# Editing an antibody Fv against FliT

The target is the flagellar protein FliT from Methylobacter.

Target sequence: MSAIAELLQQLDNFADLIGVAIESGDWDGLNDLLVNRQEVLLTLSTLALSDQERELAVRTMASIQSTDRQFLVIVQSQKETLQKQVASLAHDRKAVQAYQSE

Starting heavy (HC) and light (LC) chains, each numbered sequentially: VH: EVKLLESGGGLVKPGGSLKLSCTASGIILKFYRMSWVRQIPEKRLEWVASILTSGLTSYPDSVAGRFTISRDNVRNILYLQMSSLRSEDTALYYCARLKFLSYWGQGTLVTVSS VL: DIVMTQAAFSNPVTLGTSASISCRSTKSLVDSFGNILLYWYLQKPGQSPQLLIYQLSNRASGVPNRFSSSGSGTDFTLRISRVEAEDVGVYYCAQDLLFTITFGGGTKLEIK

Predicted structure:
Amino acid sequence: MSAIAELLQQLDNFADLIGVAIESGDWDGLNDLLVNRQEVLLTLSTLALSDQERELAVRTMASIQSTDRQFLVIVQSQKETLQKQVASLAHDRKAVQAYQSE
Amino acid sequence: EVKLLESGGGLVKPGGSLKLSCTASGIILKFYRMSWVRQIPEKRLEWVASILTSGLTSYPDSVAGRFTISRDNVRNILYLQMSSLRSEDTALYYCARLKFLSYWGQGTLVTVSS
Amino acid sequence: DIVMTQAAFSNPVTLGTSASISCRSTKSLVDSFGNILLYWYLQKPGQSPQLLIYQLSNRASGVPNRFSSSGSGTDFTLRISRVEAEDVGVYYCAQDLLFTITFGGGTKLEIK
């Protein structure tokens, strides 16, 4: 098994683990995964790749970009939910304040 | 909800060929490593093929050269092309995402018999 | 090739007691990051397998904390505290170190 095959498998594993961390709200774990993924990407960038191996790496990079875009959509949706919850609390405080001044 | 549904199993003679399909909903197959795993009833699990997001494939020696995993990213279907089938290939074949967020189909039965 | 070895049966257990299932590999499952690429699956009667544990000790989503797993690079143990009736089935260890996947033979857990 070639060195690139091991790195590509590791990158596939990071995509799965990052998705789990986002779903569970494990932001510290997510940060660690992104750091480790960057280390693998750096290692990949230092390899002398054949044309065939470069093509495999390019397809993997495209997959990472696509899944990262999907992850950003999920994170933005979670942020919007929290913003609505905070706005609801602010509305409730304003209603209580109006009631108390009467 | 993720659903994986295998089809294409059946009875085939030794030396024959068969193509299994796995249709998927709730998951976009091209973003994940996908695998085929087989099981002889009441016996152990045996991995038979994987395809990475890169398109790189792997197989155990028991099926190398006879089985080919592939993926149609437009139709979101995973395939297993089996050729030169032997009696020991008789098993229930699962389509699966094996690790982390794991999903398995119900399996499709392949019987290789004279 | 890496061989994963399990005993075919555990002793039947009483509900509420602990069970342990052993697994051994012929080669260290430690990867270049120090992760141990050992996985546990459960197949309940009449069902497809399901993931319990990934990378030695991490519980999959929805798996109760009474399941835990530990081990070295070649010797591994799945522990089930407070066994429940729903835990009946066959437990498989698996490895994914060298771009191949190998399952153990499975260990059947039975309730007294």

All structures and binding changes here come from a computational model judging predicted interfaces, and none is measured.

## The third loops and HC CDR2

With HC K30->N + HC F100->A + LC T100->P, the predicted association with the target improves, and this variant becomes the reference. The ring of HC F100 lies against target N13, D16 and L17, whereas alanine only grazes D16, L17 and V20. HC 30 stays at the fringe of target S63, and LC 100 has no lasting contact in either form. Elsewhere, HC L52, T53 and K99 gain packing, while LC F33 and D96 lose some contact. Removing the ring may let the heavy chain settle closer, but the credit belongs to the edits jointly.

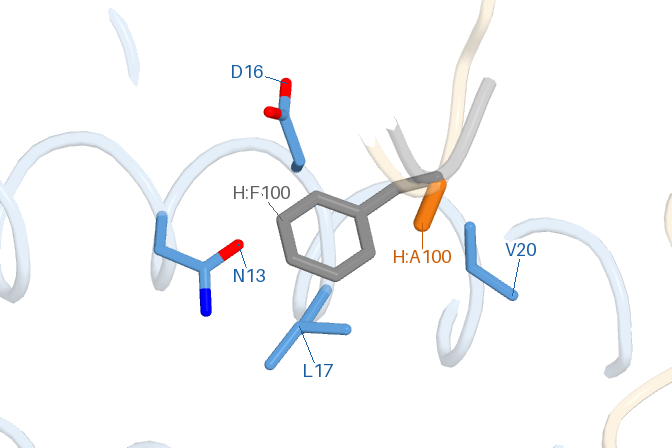
HC F100->A beside target N13, D16, L17 and V20, with the old side chain gray, the new one orange and target residues blue. Throughout, dashed lines are the polar contacts of just the one model drawn; some don't hold up in repeat predictions, and the text doesn't count them.

HC F31->Y + HC S54->T + HC L101->I strongly disfavors binding in the model. HC Y31 keeps target Q70 but loses S66 and T67. HC T54 rests on target T60, giving up serine's contact with L56 and backbone hydrogen bond to R59, and nearby HC L52 leaves target L8, Q9 and D12. HC I101 adds a backbone hydrogen bond to target D16, which apparently cannot offset the losses.

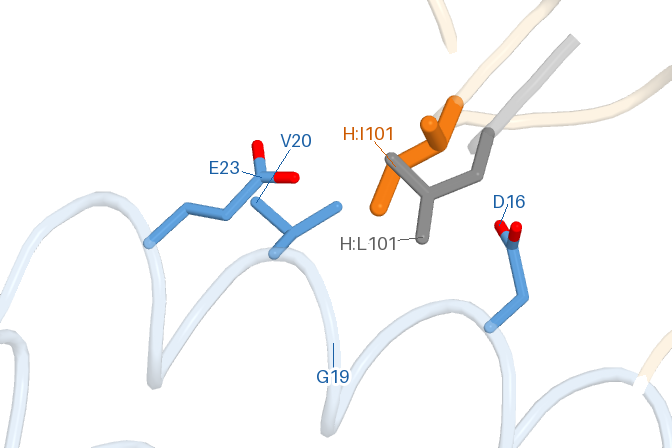
HC L101->I with target D16, G19, V20 and E23.

I'd call HC L52->Q + HC S54->V + LC F99->Y a predicted loser by a wide margin. In the reference, HC L52 covers target L8, Q9 and D12, HC S54 meets target L56 and R59, and LC F99 lies against target M1 and Q9. The variant cannot be placed reliably, so its contacts are unknown. Added polarity at the two hydrophobic positions and branching at HC 54 are both plausible costs.

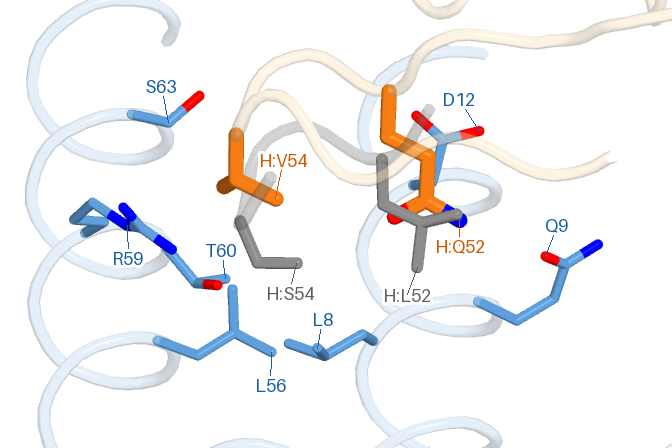
HC L52->Q + HC S54->V among target L8, Q9, D12, L56, R59 and T60.

## HC CDR3 and CDR1

Following HC K99->G, the complex shows improved predicted binding, and the edit joins the reference. Lysine hydrogen-bonds to target N13 and lies against it, while glycine merely brushes D16. In exchange, HC A100 settles onto target D16 and HC Y32 bonds to target Q70, although HC L52 loses target D12. This edit stands alone, so the gain is its own. I infer that room or flexibility in this loop is worth more than the bond to N13.

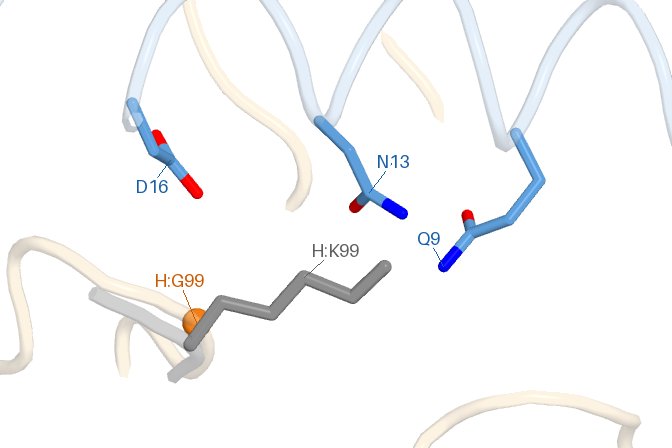
HC K99->G near target Q9, N13 and D16.

With HC F31->S + HC L98->T + HC A100->D, the modelled association deteriorates sharply. No dependable arrangement of the complex emerges, so only the old contacts offer clues. Serine removes the ring that spans target S66, T67 and Q70, and threonine replaces a leucine at the edge of target D16. HC A100 sits directly against D16 and L17, so an aspartate there could bring like charges together.

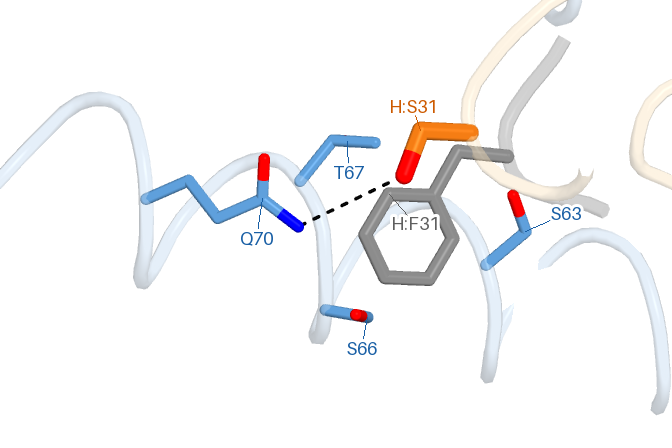
HC F31->S facing target S63, S66, T67 and Q70.

HC F31->D + HC A100->N + LC L56->A is predicted to disfavor binding. HC D31 replaces the ring's packing with hydrogen bonds to target S66 and Q70, and still touches T67. HC N100 keeps target D16 and L17 and adds a backbone hydrogen bond to D16. LC 56 stays clear of the target, while HC Y32 loses its bond to target Q70. The new contacts look reasonable and do not explain the decline.

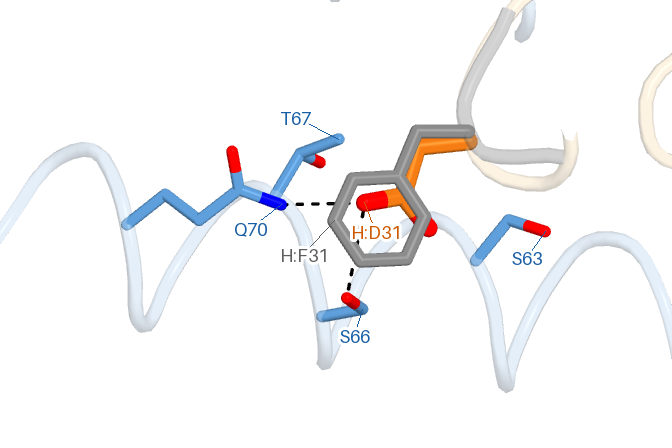
HC F31->D facing target S63, S66, T67 and Q70.

I'd call HC Y32->S neutral for predicted binding, so the reference keeps tyrosine. Serine gives up both the contact with target T67 and the hydrogen bond to Q70. Other contacts shift in both directions, with gains that include HC F31 against target S63 and HC R33 against target D12. Either the tyrosine contributes little or its neighbours compensate.

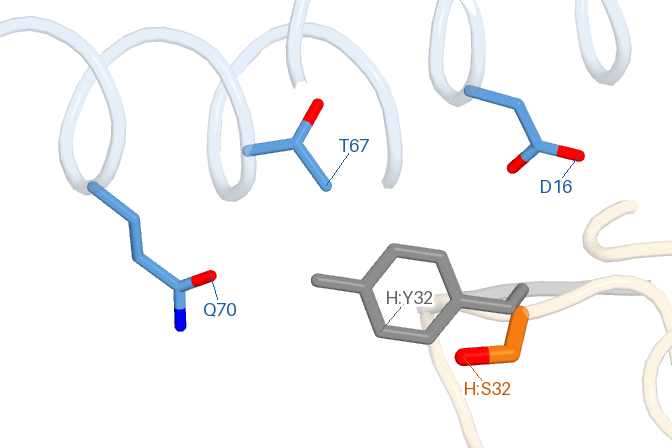
HC Y32->S with target D16, T67 and Q70.

Following HC I28->L, the complex shows essentially unchanged computed binding, and the edit is not kept. Isoleucine just reaches target Q70, and leucine makes no persistent contact. The bond from HC Y32 to Q70 again disappears without evident cost, which suggests that it matters little.

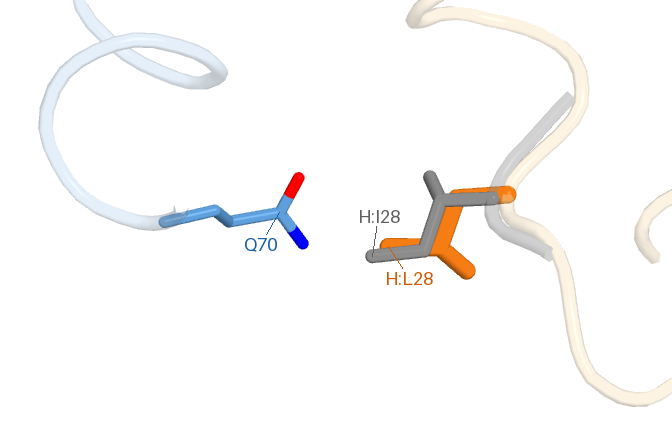
HC I28->L near target Q70.

With HC F31->D + HC S58->Y, the predicted association improves, and both edits enter the reference. Aspartate again hydrogen-bonds to target S66 and Q70, whose hydroxyl and amide are natural partners for a carboxylate. HC Y58 reaches lightly to target M1 and A5, where serine has no stable contact. HC N30 gains a backbone hydrogen bond to target S63, HC T53 bonds to target T60, and HC L52 trades target L8 for D12. The same aspartate appears in an earlier losing variant, so the accompanying edits evidently matter, and neither edit here can claim the gain alone.

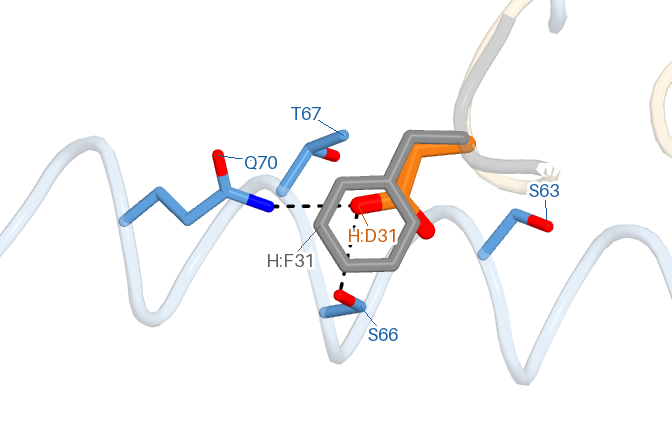
HC F31->D alongside target S63, S66, T67 and Q70.

## The light-chain loops and the interface rim

HC L101->M + LC S32->N has a neutral influence on modelled binding, and the reference stands. Methionine keeps leucine's contact with target V20 and exchanges D16 for G19, so either hydrophobic side chain seems able to cover this patch. LC N32 remains near target Q10 but loses serine's hydrogen bond to it, with no clear net penalty for the pair.

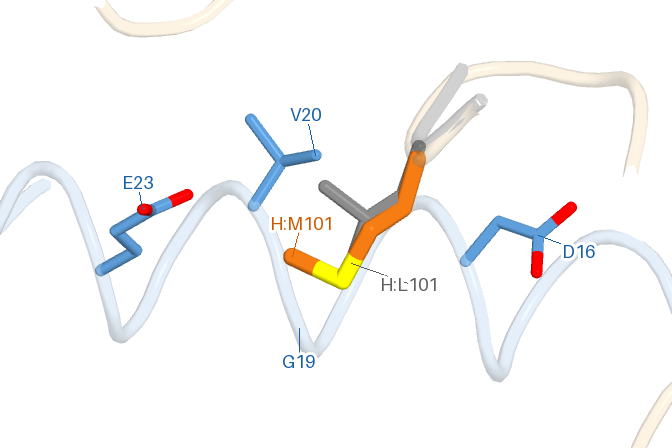
HC L101->M with target D16, G19, V20 and E23.

I'd call HC Y32->R + HC Y58->F + LC D96->S a loser for predicted binding. HC Y32 rests on target A15 and T67 in the reference, whereas arginine only skims T67 and Q70. HC F58 sits more firmly on target M1 and A5, and LC 96 stays marginal at target Q9. HC R33 gains contacts with target Q9 and D12, but HC N30 and T53 lose their bonds to target S63 and T60. A looser hold on that helix may outweigh the gains.

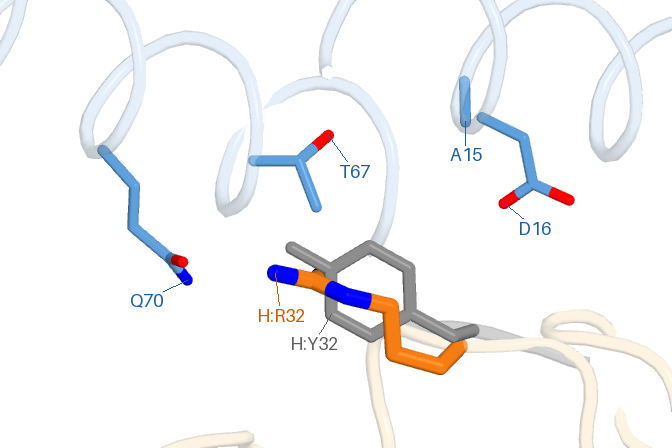
HC Y32->R with target A15, D16, T67 and Q70.

Following LC L97->Y, the complex shows about the same predicted binding, and leucine stays. Both residues make only glancing contact with target Q9, and no other contacts change. The larger ring apparently finds nothing more to engage.

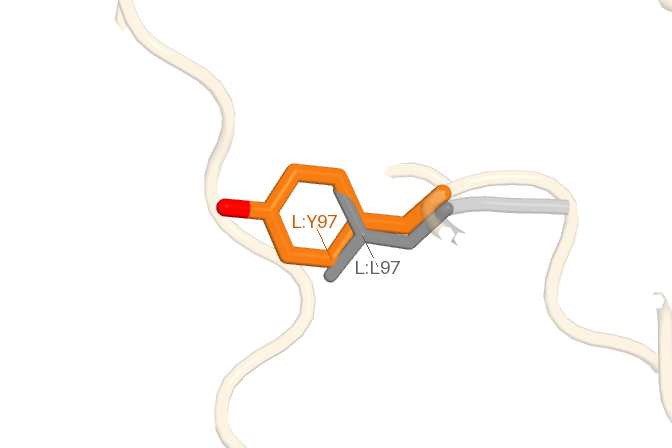
LC L97->Y, with no target residue close enough to draw.

## HC CDR2 and the neighbouring loops

With HC R33->H + HC S54->D + LC L97->A, the computed association deteriorates severely. In the reference, HC S54 tucks against target L56 and makes a backbone hydrogen bond to T60. HC R33 lies loosely by target Q9, D12 and N13, and LC L97 by Q9. The model finds no trustworthy placement for the variant. A carboxylate beside target L56 could be costly, as could the loss of positive charge near D12.

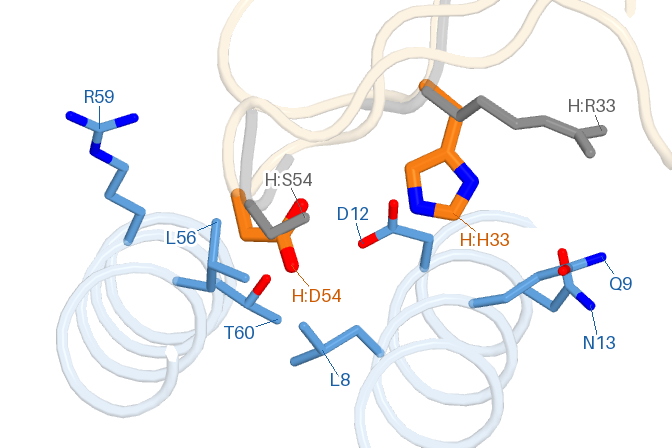
HC R33->H + HC S54->D laid onto the reference's pose, with target Q9, D12, N13, L56, R59 and T60.

HC S54->T + HC G99->N strongly disfavors predicted binding. Threonine keeps target L56 and adds L8, but the backbone hydrogen bond moves from T60 to R59. Around it, HC L52 loses target Q9, HC T53 loses its bond to target T60, and HC L56 leaves target A5. HC N99 touches target D16 and restores a hydrogen bond to N13. The extra methyl may displace CDR2, or asparagine may undo the benefit of glycine; this variant cannot separate the two.

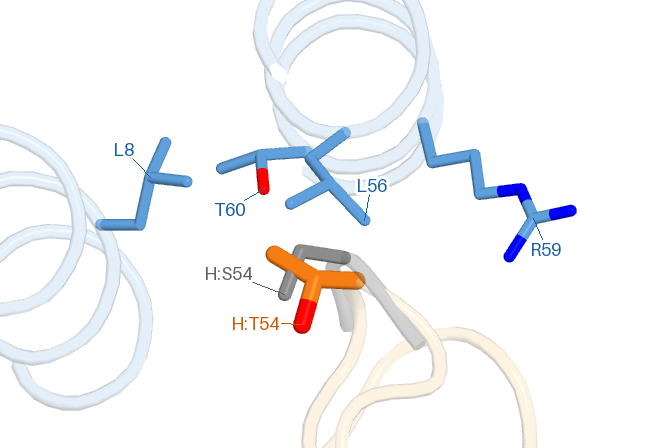
HC S54->T among target L8, L56, R59 and T60.

I'd call HC L52->D + HC S54->N + LC L97->K a heavy loser for modelled binding. The variant's position on the target is too uncertain to read contacts from. HC L52 lies against target Q9 and D12, so aspartate would replace a nonpolar contact with a charge next to another acid. Asparagine enlarges HC 54 beside target L56 and T60, and lysine adds charge at the edge of target Q9.

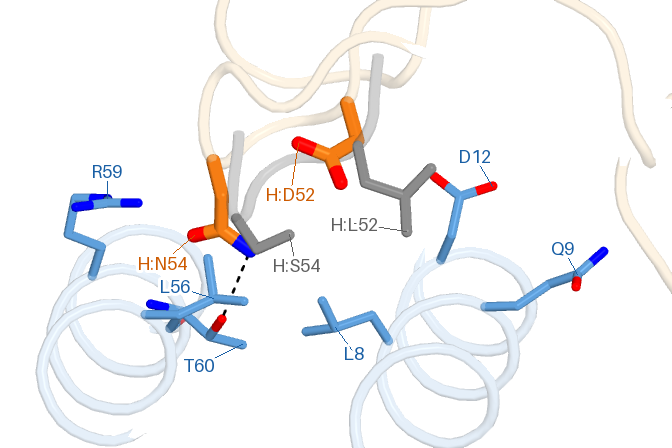
HC L52->D + HC S54->N among target L8, Q9, D12, L56, R59 and T60.

Following HC S54->Y, the complex shows greatly impaired predicted binding. Serine fits against target L56 with a backbone bond to T60, while tyrosine leaves the model without a credible binding geometry. An edit at HC 54 is therefore enough by itself to cause a large loss. I infer that space is tight here, which fits the threonine, valine, aspartate and asparagine variants too, although each carries other edits.

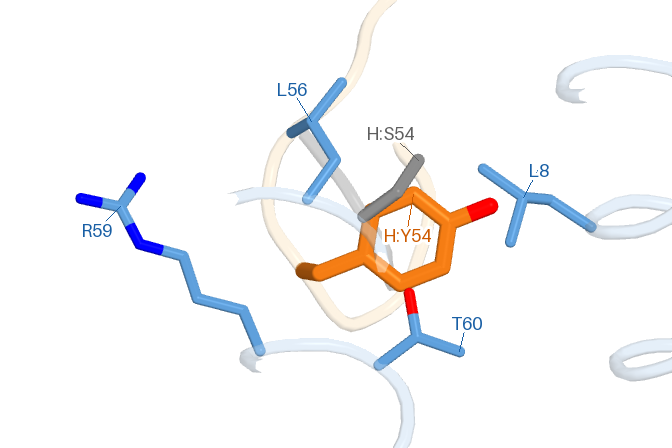
HC S54->Y among target L8, L56, R59 and T60.

With HC D31->S + HC L98->I + HC A100->N, the predicted association deteriorates markedly. Serine loses aspartate's hydrogen bonds to target S66 and Q70 and only grazes that helix. HC 98 remains peripheral to target D16. HC N100 again makes a backbone bond to D16 and touches L17, and again belongs to a losing variant. The lost bonds at HC 31 and the added bulk at HC 100 may both contribute.

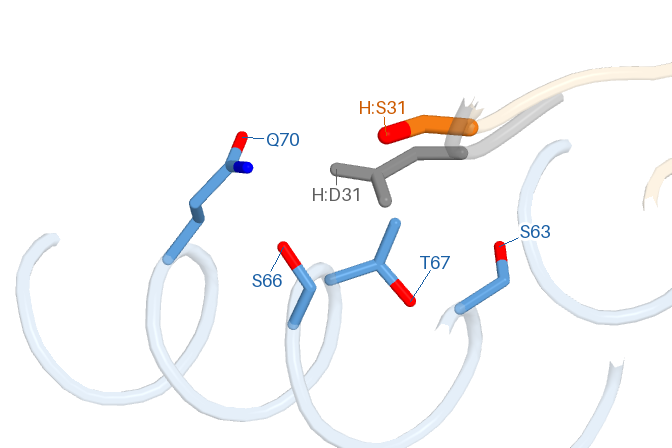
HC D31->S facing target S63, S66, T67 and Q70.

## The whole interface

The best design carries HC K30->N + HC F31->D + HC S58->Y + HC K99->G + HC F100->A + LC T100->P. It is predicted to bind far better than the start, and its interface is modelled with confidence.

Final sequences: VH: EVKLLESGGGLVKPGGSLKLSCTASGIILNDYRMSWVRQIPEKRLEWVASILTSGLTYYPDSVAGRFTISRDNVRNILYLQMSSLRSEDTALYYCARLGALSYWGQGTLVTVSS VL: DIVMTQAAFSNPVTLGTSASISCRSTKSLVDSFGNILLYWYLQKPGQSPQLLIYQLSNRASGVPNRFSSSGSGTDFTLRISRVEAEDVGVYYCAQDLLFPITFGGGTKLEIK

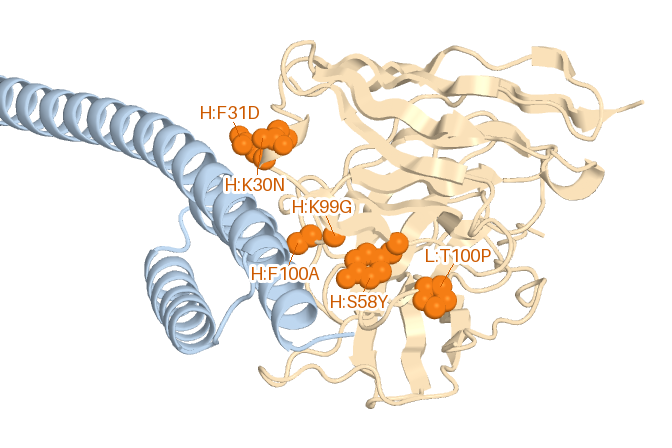
The final complex, with the target pale blue, the binder pale orange and side chains that differ from the start as orange spheres.

The predictions favor an HC CDR2 seated between the target helices bearing D12 and T60. It uses nonpolar HC L52 against target Q9 and D12, HC T53 to hydrogen-bond with D12 and T60, and a small serine at HC 54 beside target L56. In CDR1, HC N30 and D31 bond to the target's polar S63, S66 and Q70, though the aspartate is favored only in combination with HC Y58.

Around target D16, the predictions favor glycine at HC 99 and, less certainly, alanine at HC 100. These are flanked by HC R97, whose salt bridge to D16 is never tested by an edit, and a hydrophobic HC 101 on target V20. The light chain supplies aromatic cover, with LC F33 on target F14, N36 and V40, LC Y54 on target L17 and V20, and LC F99 on target M1 and Q9.

Single edits at HC 28, HC 32 and LC 97 make little computed difference. The predictions argue most clearly against enlarging HC 54. On the weaker evidence of combined edits, they also disfavor polar or acidic replacements at HC 52 and HC 100, next to the target's aspartates. Overall, they seem to favor a close fit of the heavy-chain loops over any one added hydrogen bond.